# Side-chain recognition between a nanobody and a formyl transferase domain

The starting design was a nanobody set against a formyl transferase C-terminal domain-containing protein from Bacteroidota.

Target sequence: MELIQKNEAQPRKQLKTKALKEAPKLTSENTQIDWSLPIDRIDLFIRGLSPFPSAWTLLINSGEEMKVKIFDCAVENADHTEAIGSLFRSKKELKVAVQGGYLYIKVMQLPAKRKMEIAALLNGYEFDTDAKFV

Starting nanobody: QVQLVESGGGLVQPGGSLRLSCAASGFNLGGYLAYWVRQAPGKGPEWLSHMLVQLGNTKYTDSVKGRFTISRDNAKNTLYLQMNSLKPDDTAVYYCVALSISNQGDLYWGQGTQVTVSS

Structure prediction before any mutation:
Amino acid sequence: MELIQKNEAQPRKQLKTKALKEAPKLTSENTQIDWSLPIDRIDLFIRGLSPFPSAWTLLINSGEEMKVKIFDCAVENADHTEAIGSLFRSKKELKVAVQGGYLYIKVMQLPAKRKMEIAALLNGYEFDTDAKFV
Amino acid sequence: QVQLVESGGGLVQPGGSLRLSCAASGFNLGGYLAYWVRQAPGKGPEWLSHMLVQLGNTKYTDSVKGRFTISRDNAKNTLYLQMNSLKPDDTAVYYCVALSISNQGDLYWGQGTQVTVSS
Repeated sequence: MELIQKNEAQPRKQLKTKALKEAPKLTSENTQIDWSLPIDRIDLFIRGLSPFPSAWTLLINSGEEMKVKIFDCAVENADHTEAIGSLFRSKKELKVAVQGGYLYIKVMQLPAKRKMEIAALLNGYEFDTDAKFV
Repeated sequence: QVQLVESGGGLVQPGGSLRLSCAASGFNLGGYLAYWVRQAPGKGPEWLSHMLVQLGNTKYTDSVKGRFTISRDNAKNTLYLQMNSLKPDDTAVYYCVALSISNQGDLYWGQGTQVTVSS
């Protein structure tokens, strides 16, 4: 059974079931967010891994390092000179500086806590002025 | 080389159904996050649904939830979008998109397939 080989100018084959090797395994390492990528890649990565297994990052806050999961975000395109990964917070919003603008974190989970909307999380957790994702 | 090719678009009456296909070549979809996106004339892209292909997890935007179903056939390395109860507002070019999990910079778009819902 031949799927669409027909529409191609190449005599390949052999991408078909026998030519395809194993897909790369999901691992903790390959679900970590790469903050150095353009904003649209990061947005898609977070969205595509939500809700399971989720995208994760390290949060550096008050000299402590912890693994956090990010489930939803929103893109703001903007020019800026902020260091990539730097966090900026208000009473109800948290955003991270990335290439091409800022990602607003909408839903996030701290270790051993339930996932929360960011406004609720900010009521119970304090981000220092030099907090960042890595 | 890597390629995504959509097919199955066409003209359909309101209330009808279509099944879109997205055949991947040059890579195994199982290592990817797969998305369906549409763009109506004069509007920005709308991200409708995605699947973590290896696990089969799916998510839908509210405008299509309950009417559209994303699925896959691993043996054919193909992603599908079953569209039921179609409305004139569903008229758009539909694209499949794949993002590599292991190389997060690798994003591939198909050429798109036109869906027109009209009486």

Numbering is sequential along each chain, rather than by an antibody scheme. The binder's L33, Y35, L99 and L107 covered a helical target surface formed by R41, L44, F45, G48 and L49. Around this patch, binder H50, Q54, N57 and Q104 hydrogen-bonded to the target's backbone.

All structures were computed, and the effect of each replacement was inferred from prediction rather than measured.

## 1. Positions 99 and 107

Replacing L with V at position 99 and L with Y at position 107, both in CDR3, was predicted to be damaging. The shorter valine kept target L44 but lost F45, while tyrosine retained leucine's partners in a shifted pose. Thinner hydrophobic coverage may explain the result. The starting design remained the parent sequence.

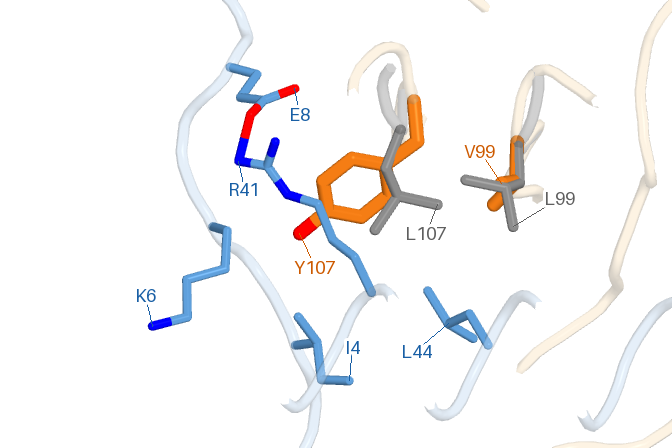
L to V at 99 and L to Y at 107 near target R41 and L44, with the old binder laid onto the new pose (old side chains gray, new orange, target residues blue). Each close-up shows one of several predicted models, with close polar atoms joined by dashes; some don't hold up in repeat predictions, and the text doesn't count them.

## 2. Positions 32 and 102

With Y to F at position 32 and S to E at position 102, predicted affinity rose. Neither aromatic at CDR1 position 32 touched the target steadily. In CDR3, glutamate rested against target P24, which serine had only grazed, and the pose shifted, with binder P45 meeting target L3. Neither replacement could be credited alone, and both entered the parent sequence.

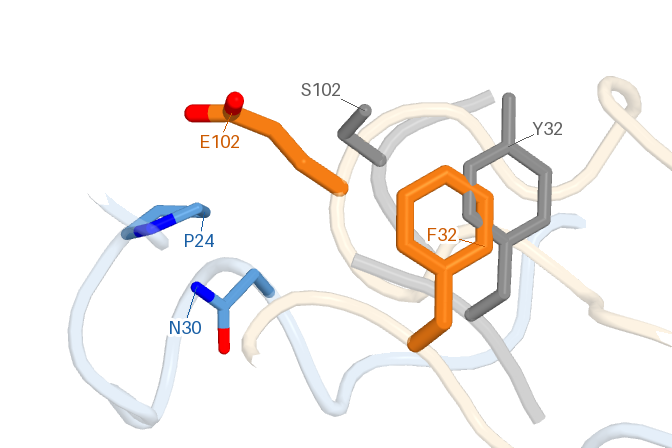
Y to F at 32 and S to E at 102, with target P24 and N30.

## 3. Positions 57 and 105

The variant with N to F at position 57 and G to R at position 105 was predicted to bind far better. In CDR2, phenylalanine traded a hydrogen bond to the backbone of target F52 for packing against that aromatic residue. In CDR3, arginine preserved glycine's backbone bond to target R41 and added contact with L37. Binder H50 also gained a bond to target S50. Added nonpolar contact plausibly helped, and both replacements were carried forward.

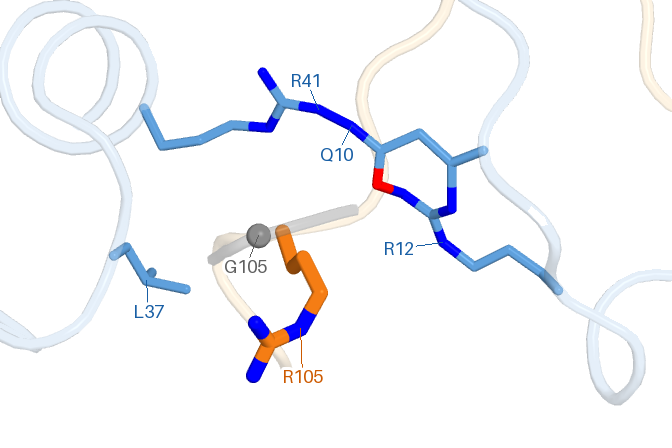
G to R at 105, with target R12, L37 and R41.

## 4. Positions 27 and 103

Predicted affinity fell sharply with F to L at position 27 and N to L at position 103. Binder L27 only brushed target L20, while L103 settled against target E29 and N30. The pose moved, and binder Q104 lost its bonds to the backbone of target Q32 and D34, which may have outweighed the new packing. The parent sequence was kept.

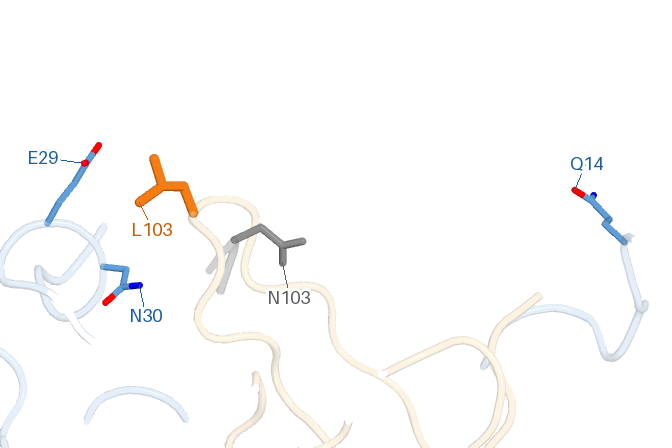
N to L at 103, with target E29 and N30.

## 5. Positions 54 and 105

Q to I at position 54, with R to G at position 105, made the modelled interaction much weaker. Isoleucine lay against target K25 and L26, but its hydrocarbon side chain could not reproduce glutamine's bonds to the P24 and L26 backbone. Glycine gave up target L37. Either loss could have mattered, and neither replacement was retained.

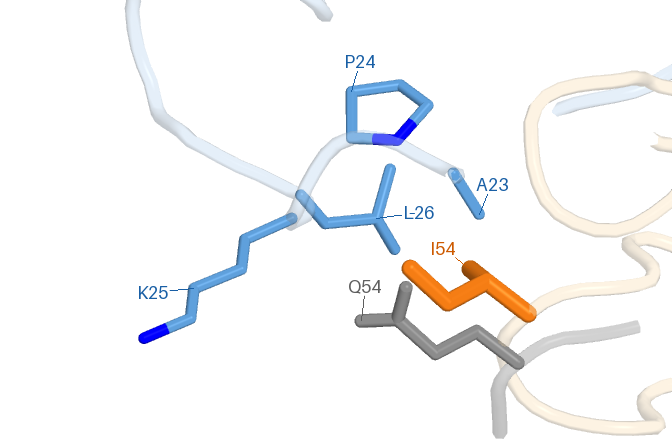
Q to I at 54, with target P24, K25 and L26.

## 6. Positions 105 and 107

R to T at position 105 and L to F at position 107 were together predicted to be severely damaging, and were dropped. The original CDR3 pair had covered target L37, R41 and L44. The variant could not be placed reliably, so its contacts offered no explanation.

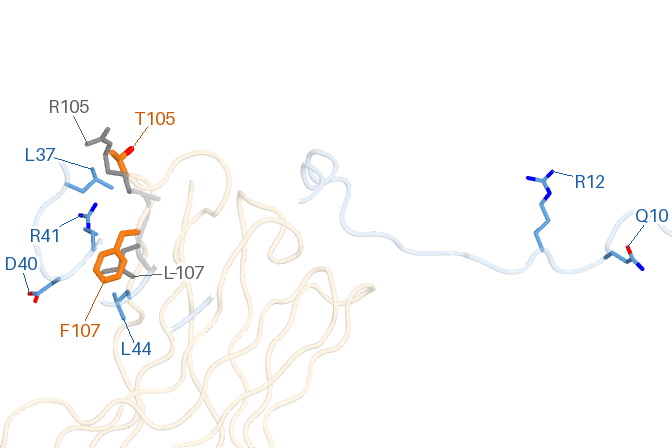
R to T at 105 and L to F at 107, with target L37, R41 and L44.

## 7. Positions 54 and 99

Combining Q to M at position 54 with L to Q at position 99 greatly lowered predicted affinity. Methionine touched target K25 and L26 but forfeited both backbone bonds. In a shifted pose, binder Q99 bonded to the backbone of target R41 and F45 but left L44. The new contacts apparently did not repay the losses, and the parent sequence stood.

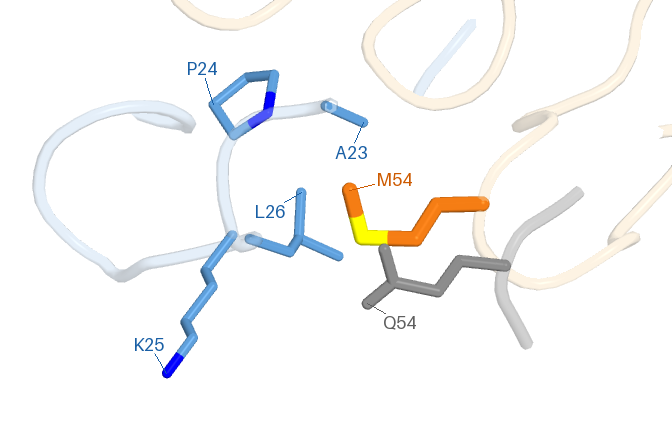
Q to M at 54, with target P24, K25 and L26.

## 8. Positions 28 and 57

The variant with N to W at position 28 and F to W at position 57 was predicted to bind worse and was set aside. Binder W28 leaned on target E22 and A23, which asparagine had only skimmed, and W57 still met target F52. These contacts did not account for the decline.

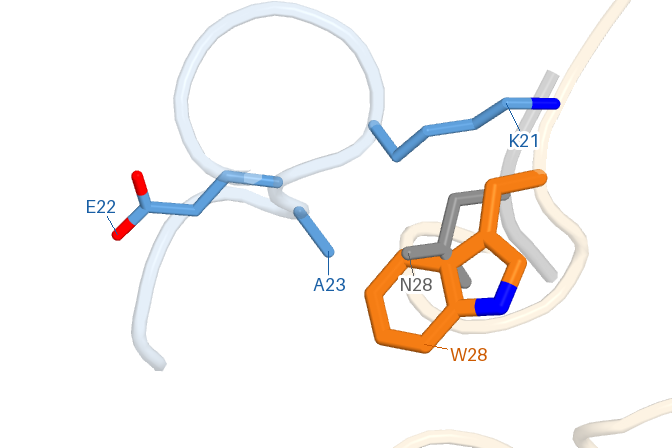
N to W at 28, with target K21, E22 and A23.

## 9. Positions 33 and 103

The modelled interaction weakened greatly with L to F at position 33 and N to T at position 103. Phenylalanine kept leucine's target partners, F45, G48 and L49, while threonine made no lasting contact. Binder L52 lost target L49, and binder I101 lost target N30, perhaps because the larger ring disturbed nearby packing. Neither replacement was kept.

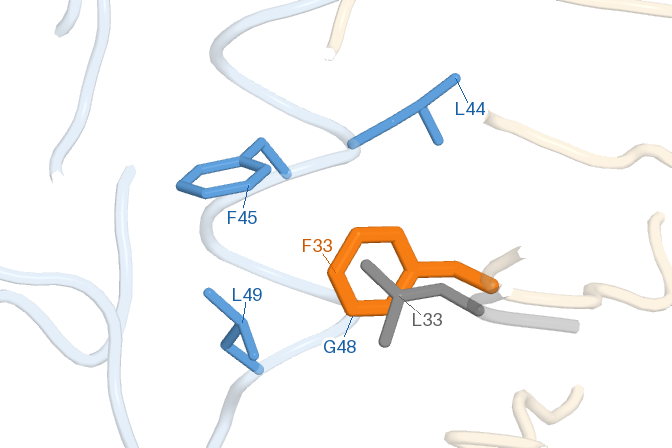
L to F at 33, with target F45, G48 and L49.

## 10. Positions 59 and 105

K to L at position 59, with R to F at position 105, was predicted to be strongly damaging. Leucine maintained contact with target P51, and phenylalanine held target L37 and R41 while adding P38. The pose shifted and two positive charges were removed, but the contacts revealed no clear cause. The parent sequence was unchanged.

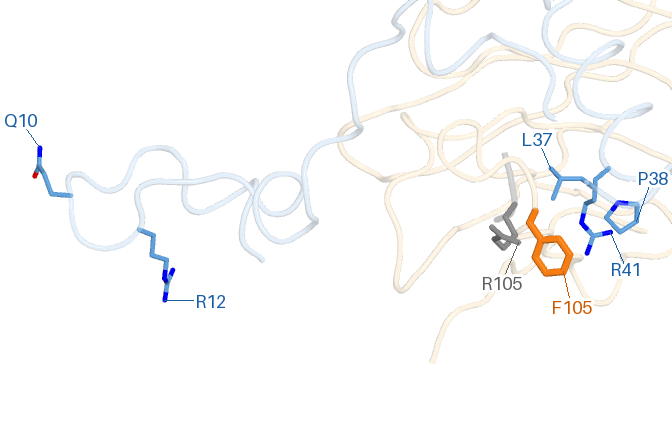
R to F at 105, with target L37, P38 and R41.

## 11. Positions 33 and 107

Predicted affinity dropped steeply with L to F at position 33 and L to D at position 107, and the variant was discarded. No dependable pose emerged. Both leucines had covered the target's helical patch, so added bulk or a charge beside target L44 were only tentative explanations.

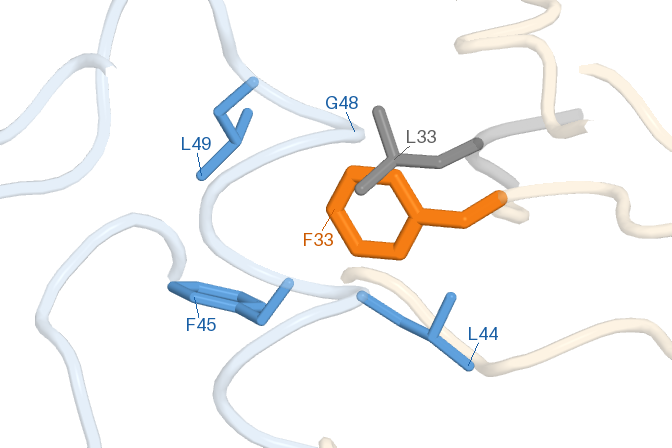
L to F at 33, with target L44, F45, G48 and L49.

## 12. Positions 50 and 107

With H to Y at position 50 and L to W at position 107, the nanobody was predicted to bind far worse. Tyrosine kept histidine's bond to target R47 but not to S50. Tryptophan still covered target R41 and L44, yet binder Y35, L52 and L99 each lost a packing partner, suggesting crowding. A new salt bridge from binder R105 to target D34 did not rescue the variant, which was dropped.

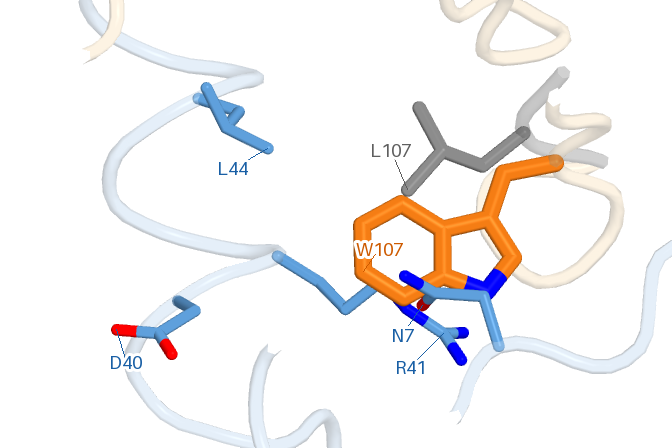
L to W at 107, with target D40, R41 and L44.

## 13. Positions 35 and 50

Y to I at position 35 and H to D at position 50 weakened the modelled interaction. These CDR1 and CDR2 positions lost their bonds to the backbone of target L44, R47 and S50, along with most of their packing. As the pose shifted, binder K59 bonded to target R47 and G48, possibly compensating in part. The parent sequence was retained.

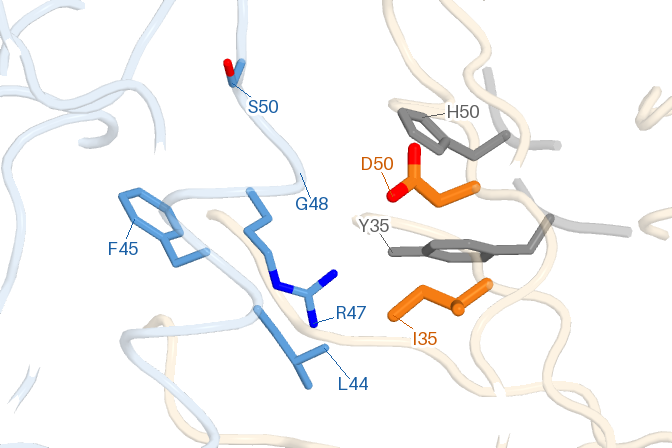
Y to I at 35 and H to D at 50, with target L44, R47 and G48.

## 14. Positions 35 and 50

Y to L at position 35, with H to N at position 50, was predicted to be highly damaging and was not adopted. Leucine scarcely reached target L44 and R47. Asparagine bonded to the backbone of target R47 and G48 without histidine's packing. The original rings probably suited this surface because they supplied both hydrogen bonds and broad contact.

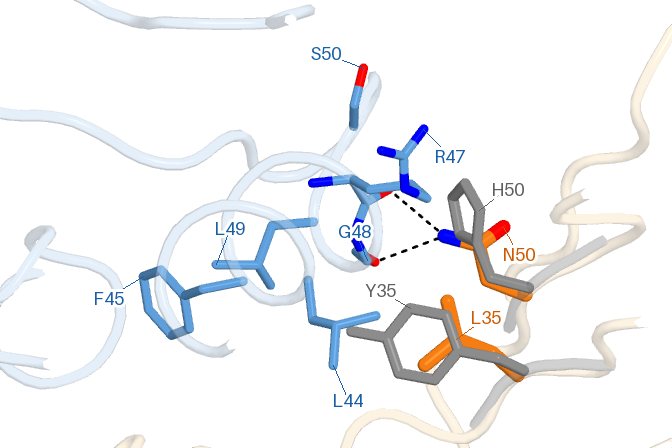
Y to L at 35 and H to N at 50, with target L44, R47 and G48.

## 15. Positions 54 and 107

Predicted affinity fell markedly with Q to N at position 54 and L to S at position 107. Asparagine, one methylene shorter, reached the backbone of target P24 but not L26. Serine hydrogen-bonded to target R41 but lost L44, and the pose moved. Both side chains seemed too short for their sites, and neither was kept.

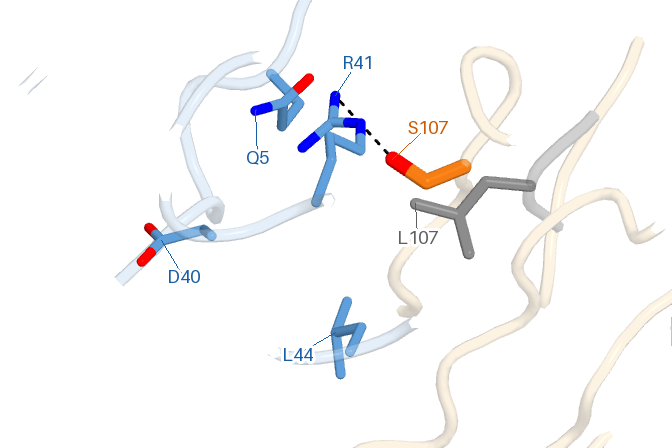
L to S at 107, with target R41 and L44.

## 16. Positions 59 and 101

The variant with K to R at position 59 and I to P at position 101 was predicted to bind much worse. Arginine exchanged contact with target P51 for a bond to S50. Proline kept target L26 and swapped N30 for P24, and its ring may have constrained CDR3. Binder L52 also lost target L49 and P53. The parent sequence stayed in place.

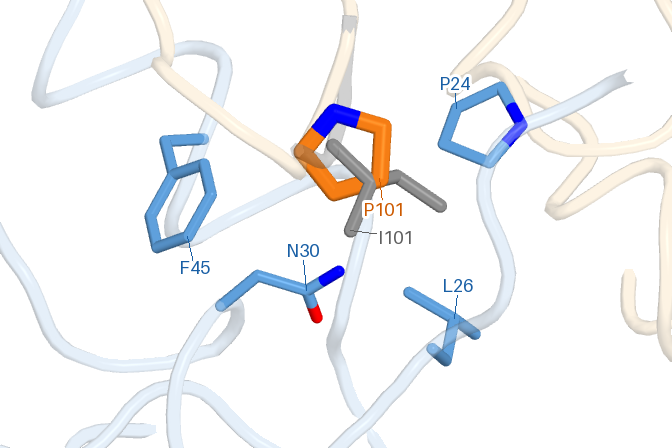
I to P at 101, with target P24, L26 and N30.

## 17. Positions 101 and 105

I to L at position 101, with R to G at position 105, left the modelled interaction far weaker. Leucine only grazed target L26 and N30, where isoleucine had sat firmly, and glycine again lost target L37. Side-chain branching may have mattered, but its effect could not be separated from the loss of arginine. The variant was discarded.

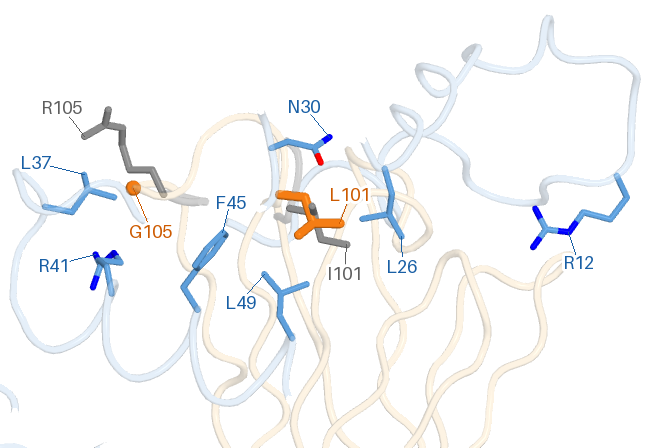
I to L at 101 and R to G at 105, with target L26, N30, L37 and R41.

## The resulting design and what the target favored

The best design was variant 3, carrying F32, F57, E102 and R105. It was predicted to bind far better than the start, with a confidently modelled interface.

Final sequence: QVQLVESGGGLVQPGGSLRLSCAASGFNLGGFLAYWVRQAPGKGPEWLSHMLVQLGFTKYTDSVKGRFTISRDNAKNTLYLQMNSLKPDDTAVYYCVALSIENQRDLYWGQGTQVTVSS

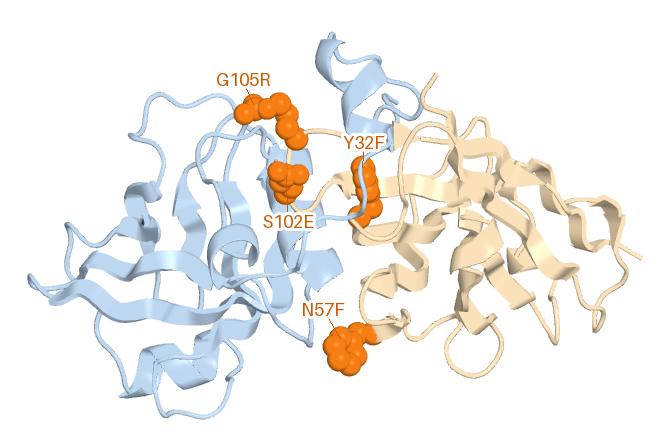
The final complex, with the target pale blue, the binder pale orange and side chains differing from the start as orange spheres.

Because replacements came in pairs, preferences at single positions remained inferences. Over the target's helical patch, the predictions favored leucines at binder positions 33, 99 and 107, beside the hydrogen-bonding rings of Y35 and H50. Exposed target backbone suited the long amides of binder Q54 and Q104. At the margins, they favored binder F57 against target F52, binder I101 against target L26 and N30, and binder R105 against target L37.

The predictions argued against enlarging, shortening or adding polarity to the central leucines, removing the rings at 35 and 50, shortening or removing the amide side chain at 54, and giving up arginine at 105. They favored extra packing at the rim that left the central fit and its backbone hydrogen bonds intact.